# Nanobody substitutions against a PsbP C-terminal domain-containing protein

The target is a PsbP C-terminal domain-containing protein from Bacillota, possibly a single domain of it.

Target sequence: MSYLDEDFLKLKRREKYAKYSTLETGIYIKDELVEFEPRDIPELNINASLPKTFVRMPLSIAKIKYPSETRPQMIFTSLDTTVNFTFSVYPQDVPLDQVKRVAEQMKAMLKKVNPANIFYDLQAEVAENRALCWFNYKSYAIDDQIYTIMYLLAAEKGKILHGTFSCRFDSMNEWNRAAIQVIQSVKVMDT

Starting nanobody (VHH) sequence: QLQLVESGGGLVQAGGSLRLSCTASGFSLLMGWFRQGPGKEREFVASIIVMIGKTYYADSVKGRFTISRDNAKNTLYLQMNSLKSEDTAVYYCATTPLVVDDVTDPDEYAYWGKGTRVTVSS

Structure prediction before any mutation:
Amino acid sequence: MSYLDEDFLKLKRREKYAKYSTLETGIYIKDELVEFEPRDIPELNINASLPKTFVRMPLSIAKIKYPSETRPQMIFTSLDTTVNFTFSVYPQDVPLDQVKRVAEQMKAMLKKVNPANIFYDLQAEVAENRALCWFNYKSYAIDDQIYTIMYLLAAEKGKILHGTFSCRFDSMNEWNRAAIQVIQSVKVMDT
Amino acid sequence: QLQLVESGGGLVQAGGSLRLSCTASGFSLLMGWFRQGPGKEREFVASIIVMIGKTYYADSVKGRFTISRDNAKNTLYLQMNSLKSEDTAVYYCATTPLVVDDVTDPDEYAYWGKGTRVTVSS
């Protein structure tokens, strides 16, 4: 294959990815188009846009994969269980202007507990009735490296939402933009 | 007006078990148990970081006491097993809305319950 053929193929991929870059259009992840849909999570009074193929992790599997009492309240997972979105609502009133500070304190505590963790970014998104802060990091398991985005969302008085996105570290580049968009899609259900 | 309500104290024989509970009515990021024995200063027993779930124990209770939390009810528990006469104290629930540098320092905790008495007889 000549350089001209390679350049043409790269341009075709760019055009394809440019068309499919949002939750509304779907997003290519590892050359597969992943489509998203709004999912109501009435137990937590929230809605999030999640991949259509993700399922709520059954309790029996959740007990094996998250054996601690601090297991997330809701876990949506890929069929092979390697890509996960978690959601937990706490009856804690965190003022909108304190969400970033709380997230920074959580990051500092995670670094203290496991100094091998590698932290990359922290981003805060504050609006009049909503504050989101997320940060991402790499951690080390016995046979694996894990990419995690941890987030805090204050959008309802008296409650704070905490959760994570996780995947194998070698899938970070494919999942990162989609994962951030899913986290940004989380909202309180108005009734 | 944050309120902390402890319960579960009482009289128990050495080697026995008790479960303390504490219900909080406000924001808490760190929750813990402290105790004050006769003629002693208040000392750290155990704590938990609410969202992360990391736990800490005083050496004197490690392996015998377990701290846990019902996140939906904002209720803190202390399961006390293999109780000793040295565990006789008033047990206090304490909380703070902030992550602190030293979870064992009572001055780091903003809110305190009234306490529940635990008496361990020989």

Residues are numbered sequentially along each chain, not by an antibody scheme. The site includes a helical stretch of the target that carries nonpolar V102, M106, A108, M109, L110 and V113 alongside polar Q105 and basic R101 and K112. Nearby are strand residues such as Y90, M150, I160 and H162, and loop residues such as S68, T70 and Q92. All structures and binding outcomes here are computed, not measured.

## Trial 1: V50->L

The starting nanobody cannot be placed reliably on the target, so its V50 has no assignable contacts. With leucine, predicted binding is essentially unchanged, and the start remains the running best. L50 only grazes target Q92, so the extra carbon probably finds little to bury.

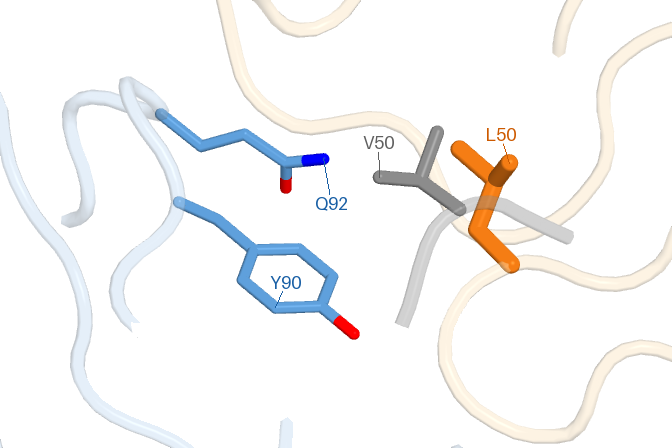
V50->L near target Y90 and Q92, with the old side chain in gray, the new one in orange and target residues in blue. Only one of the repeated predictions is pictured each time, with dashes for its possible hydrogen bonds; a bond that most other predictions lack is treated as absent in the text.

## Trial 2: L98->D

Binder L98 likewise has no defined partners. Aspartate brings a predicted gain and enters the running best. The complex now has a credible pose, with D98 lightly touching target Q105 and M109. Such faint contacts do not explain the gain, though an acid may suit the basic residues along this helix.

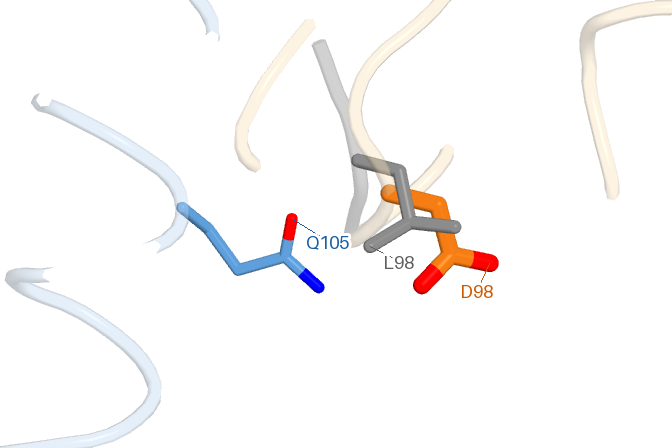
L98->D beside target Q105, with the old binder superposed on the new pose.

## Trial 3: M51->G

Binder M51 rests against target Y90, M106, L152 and H162. The glycine variant is far less likely to bind, by the model, and is dropped. No reliable pose remains, which suggests that a side chain lodged between the target's helix and strands anchors the interface.

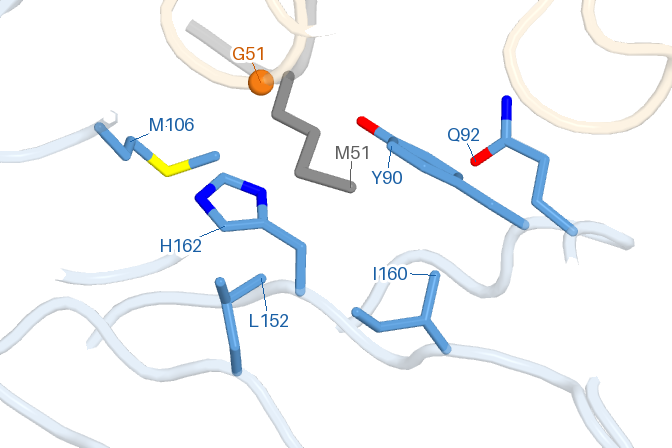
M51->G among target Y90, Q92, M106, L152, I160 and H162.

## Trial 4: I48->L and V100->E

Binder I48 lies against target T70, and binder V100 brushes target M109 and K112. The modelled interaction gets weaker, so neither substitution is kept. E100 makes a backbone hydrogen bond to target K112, but L48 scarcely reaches T70. Binder L29 loses its packing with target M106, which binder I52 picks up, and binder V99 loses target A108 and K112. Looser packing may be responsible, but the two substitutions cannot be separated.

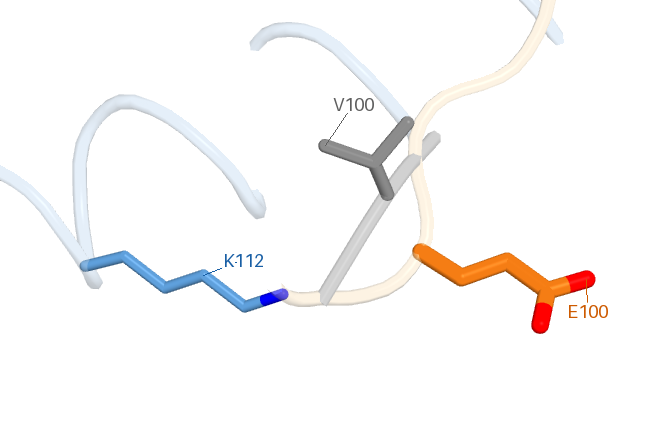
V100->E beside target K112, with the old binder superposed on the new pose.

## Trial 5: G26->T and V100->Y

Binder G26 skims target Q92, as binder V100 does target M109 and K112. The pair gives a poorer predicted binder and is set aside. The variant has no dependable pose, so contacts cannot show which added bulk is responsible.

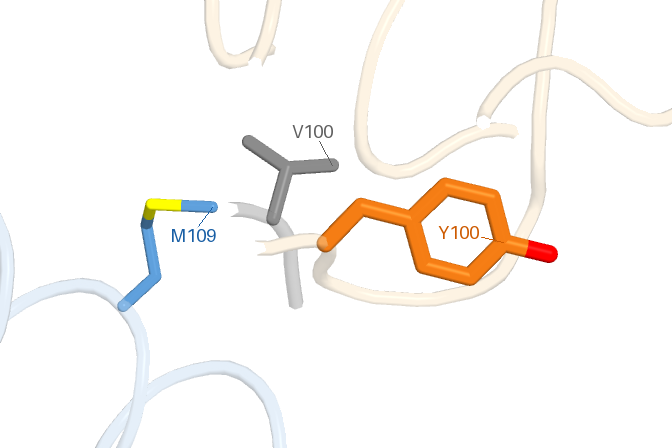
V100->Y beside target M109.

## Trial 6: V99->S

Binder V99 sits against target Q105, A108, M109 and K112. Serine yields a large predicted gain and joins D98 in the running best. S99 hydrogen-bonds to Q105 through both backbone and side chain while staying against A108 and M109, and binder V100 settles onto M109. A small hydroxyl probably suits the glutamine amide and allows a close approach to the helix. This apparently outweighs the contacts lost by binder I48, S68 and N74 with target T70, E69 and Q92, respectively.

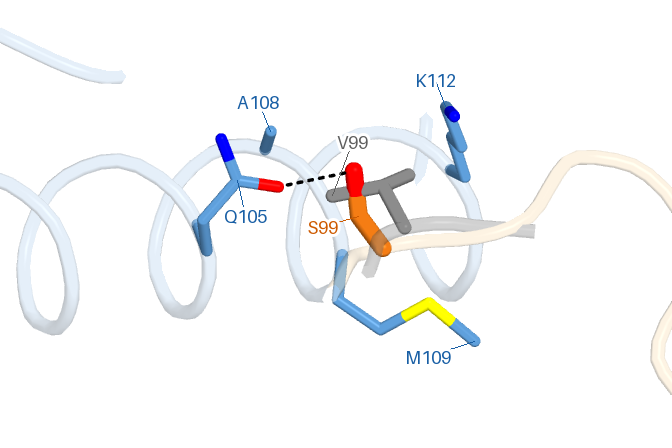
V99->S with target Q105, A108, M109 and K112.

## Trial 7: L29->T

Binder L29 presses on target Q105 and M106. With threonine the modelled interaction gets much weaker, and leucine stays. T29 keeps Q105 but loses M106, while binder N74 gains packing with target Q92. The shorter, more polar side chain probably cannot cover the methionine.

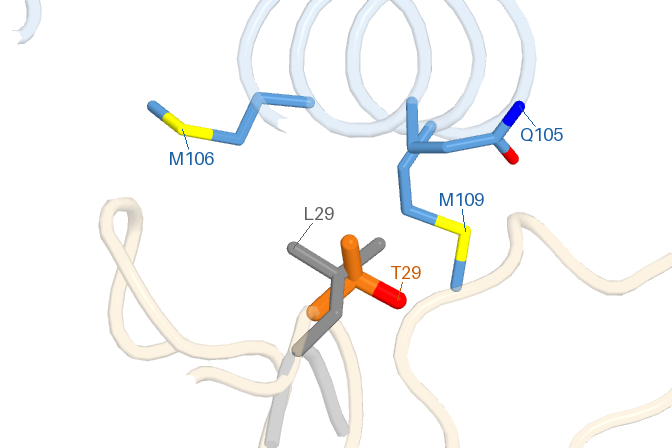
L29->T with target Q105, M106 and M109.

## Trial 8: S28->T and G53->L

Binder S28 has a backbone hydrogen bond to target Q92, and binder G53 just reaches target S68 and T70. The result is a predicted loss, leaving the running best unchanged. L53 leans on T70 and binder N74 bonds to Q92, but T28 has no lasting contact. Either the missing backbone bond or the loss of glycine's flexibility could account for this.

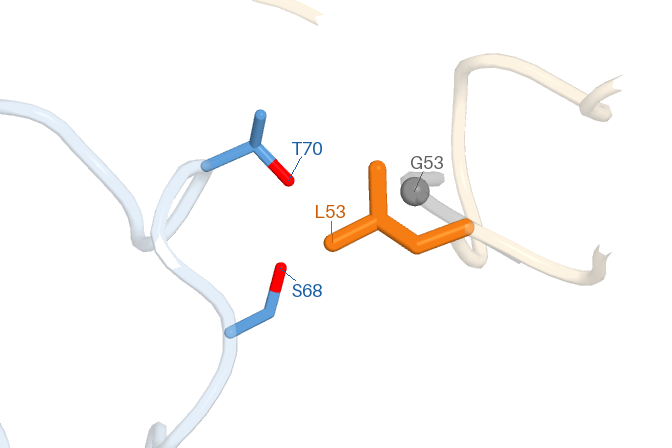
G53->L near target S68 and T70.

## Trial 9: S28->H and I52->V

Binder S28 bonds to target Q92, while binder I52 covers target M106 and L110. By the model, this variant is less likely to bind, and it is discarded. H28 merely brushes Q92 and V52 retains only L110, although binder L30 now meets target M109. Both substituted positions lose an interaction, and either may matter.

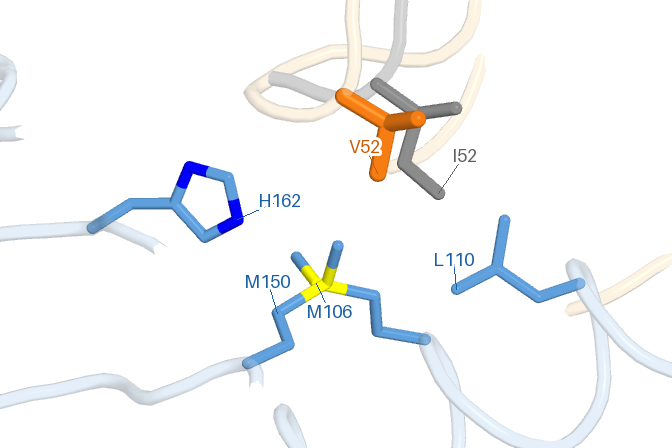
I52->V with target M106, L110, M150 and H162.

## Trial 10: S99->Y

Binder S99 hydrogen-bonds to target Q105 and abuts A108 and M109. Tyrosine makes a poorer predicted binder, so serine is retained. Y99 keeps the backbone bond and extends its packing to target K112, but the side-chain bond to Q105 disappears. Binder V100 loses its packing with M109, and binder D101 trades its salt bridge to K112 for a backbone hydrogen bond. The ring probably disturbs the fit of the surrounding loop.

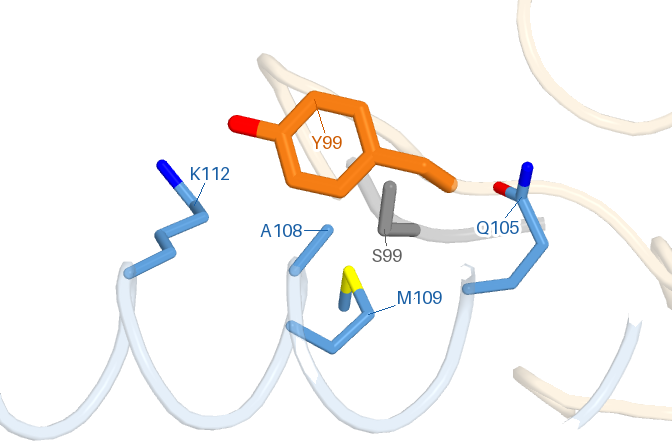
S99->Y with target Q105, A108, M109 and K112.

## Trial 11: D101->G

Binder D101 forms a salt bridge with target K112. A large predicted loss follows, and glycine is not carried forward. G101 hardly contacts the lysine, and a new hydrogen bond from binder N74 to target Q92 does not compensate. The charge pair appears important, though glycine may also loosen the loop.

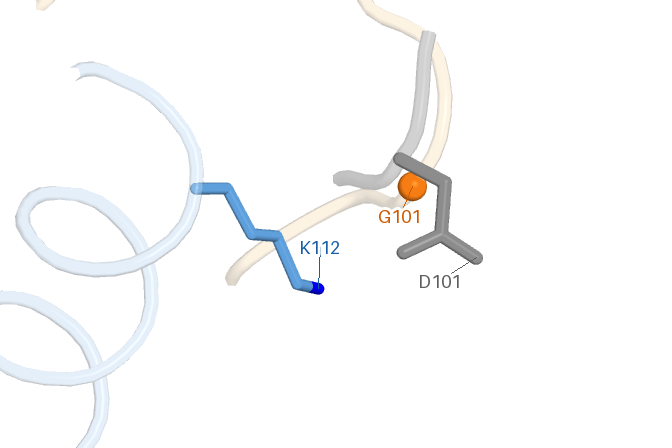
D101->G beside target K112.

## Trial 12: V100->Q

In the running best, V100 rests on target M109 and makes a backbone hydrogen bond to target K112. Glutamine weakens the modelled interaction and is dropped. Q100 only grazes both residues, perhaps because a long polar side chain seats the loop less well than compact valine.

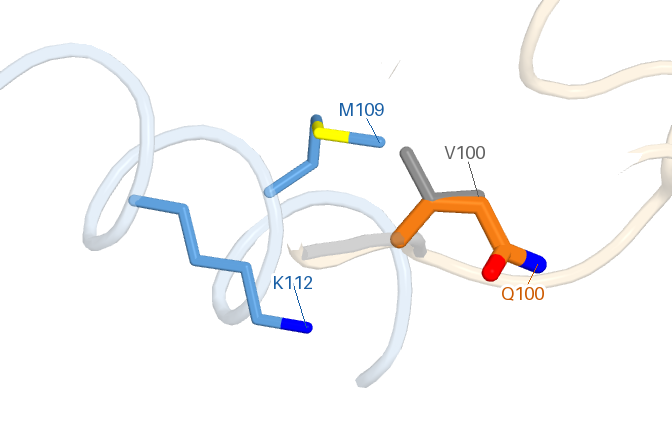
V100->Q with target M109 and K112.

## Trial 13: V100->D

Binder V100 again starts in contact with target M109 and K112. The aspartate variant is a far poorer predicted binder, and valine stays. The nanobody can no longer be placed with confidence. Despite the nearby lysine, a charge is probably costly beside nonpolar M109.

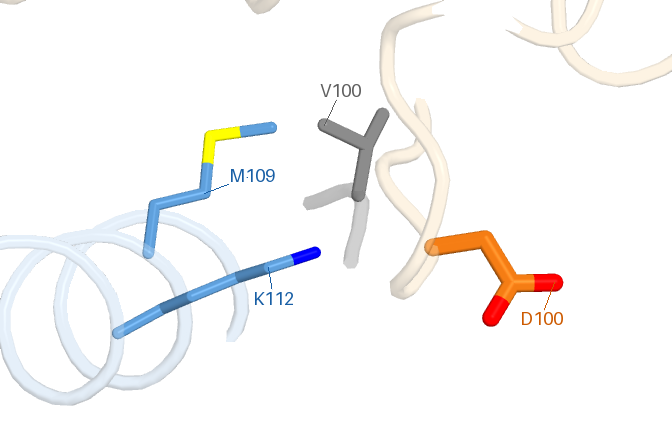
V100->D with target M109 and K112.

## Trial 14: I52->T

Binder I52 lies across target M106 and L110. Threonine makes binding much less likely, by the model, and is not kept. T52 has only a glancing contact with L110. Binder F27 shifts from target Q92 to Y90 and M106, binder I49 meets target V113, and binder M51 loses target L152. A small polar group seems ill suited to this hydrophobic patch.

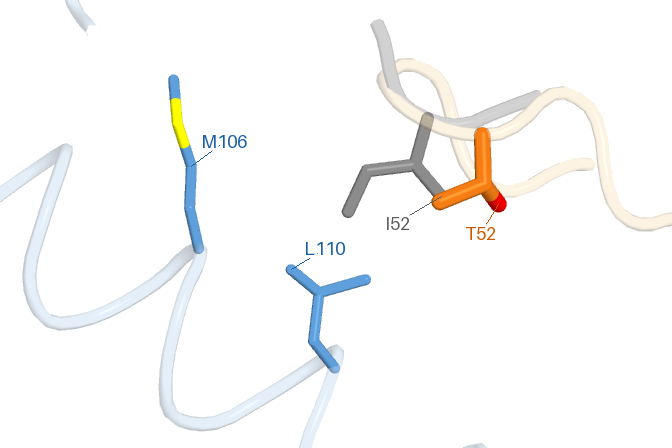
I52->T with target M106 and L110.

## Trial 15: V50->L and T104->S

Binder V50 skims target Q92, and binder T104 has no persistent partner. Predicted binding holds about level, and the running best stands. L50 still skims Q92 and S104 makes no stable contact, consistent with conservative substitutions at the margin of the interface.

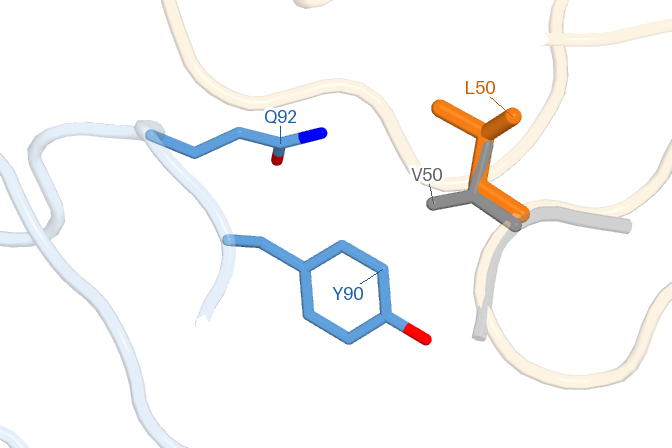
V50->L near target Y90 and Q92.

## Trial 16: M51->F and P97->L

Binder M51 contacts target Y90, M106, L152 and H162, while binder P97 lightly touches target R101 and Q105. The modelled interaction gets stronger, and both substitutions enter the running best. F51 nestles among target M106, M109, L110, M150 and H162, whereas L97 only brushes target R101, V102 and Q105. Binder F27 gains packing with target Y90 and I160, and binder V50 with Y90, while binder V100 loses its packing with M109. The aromatic ring plausibly fills the space between helix and strands better, but neither substitution is tested alone.

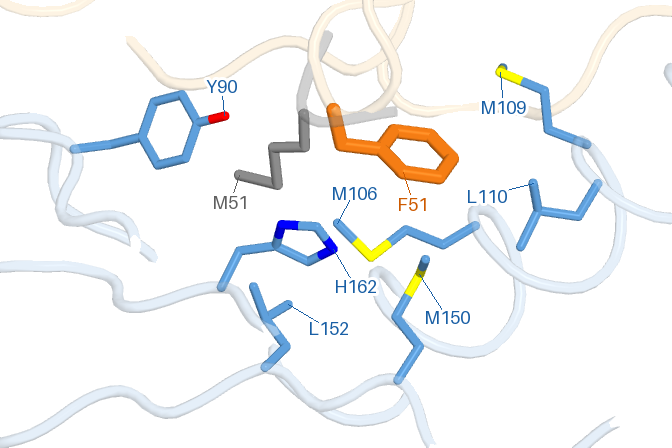
M51->F among target Y90, M106, M109, L110, M150, L152 and H162.

## The design with M51->F, P97->L, L98->D and V99->S

The design from trial 16 is the best overall. It has a confidently modelled interface and is a far better predicted binder than the start.

Final sequence: QLQLVESGGGLVQAGGSLRLSCTASGFSLLMGWFRQGPGKEREFVASIIVFIGKTYYADSVKGRFTISRDNAKNTLYLQMNSLKSEDTAVYYCATTLDSVDDVTDPDEYAYWGKGTRVTVSS

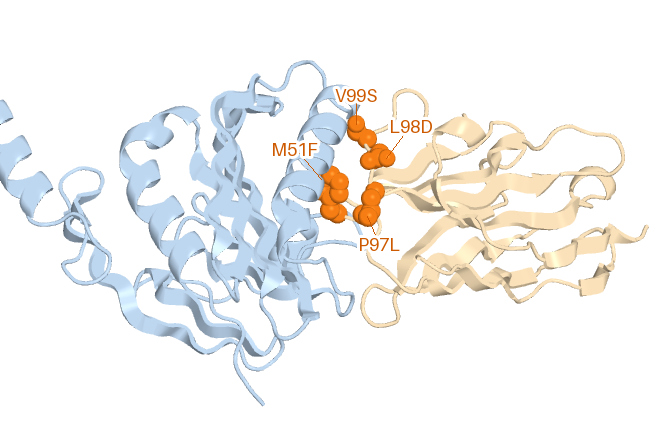
The final complex, with the target in pale blue, the binder in pale orange and side chains that differ from the start as orange spheres.

## What the target wants from a binder

The predictions favor hydrophobic cover of the target's helix and adjoining strands. On the binder, this means a large nonpolar residue at 51, isoleucine at 52 against target L110, and leucine at 29 against target M106. Binder F27 extends the cover to target Y90, V94, V102 and I160.

They also favor matched polar partners along the helix. In the final model, binder D98 and D101 form salt bridges with target R101 and K112, respectively. Small binder S99 fits against target A108 and M109, with a backbone hydrogen bond to Q105 and a hydrogen bond to K112.

The predictions disfavor removing the side chain at binder position 51 or 101, threonine at 29 or 52, and a bulky ring at 99. Acidic residues suit only particular positions: at binder position 100, every variant that replaces valine, including those with aspartate or glutamate, is a poorer predicted binder.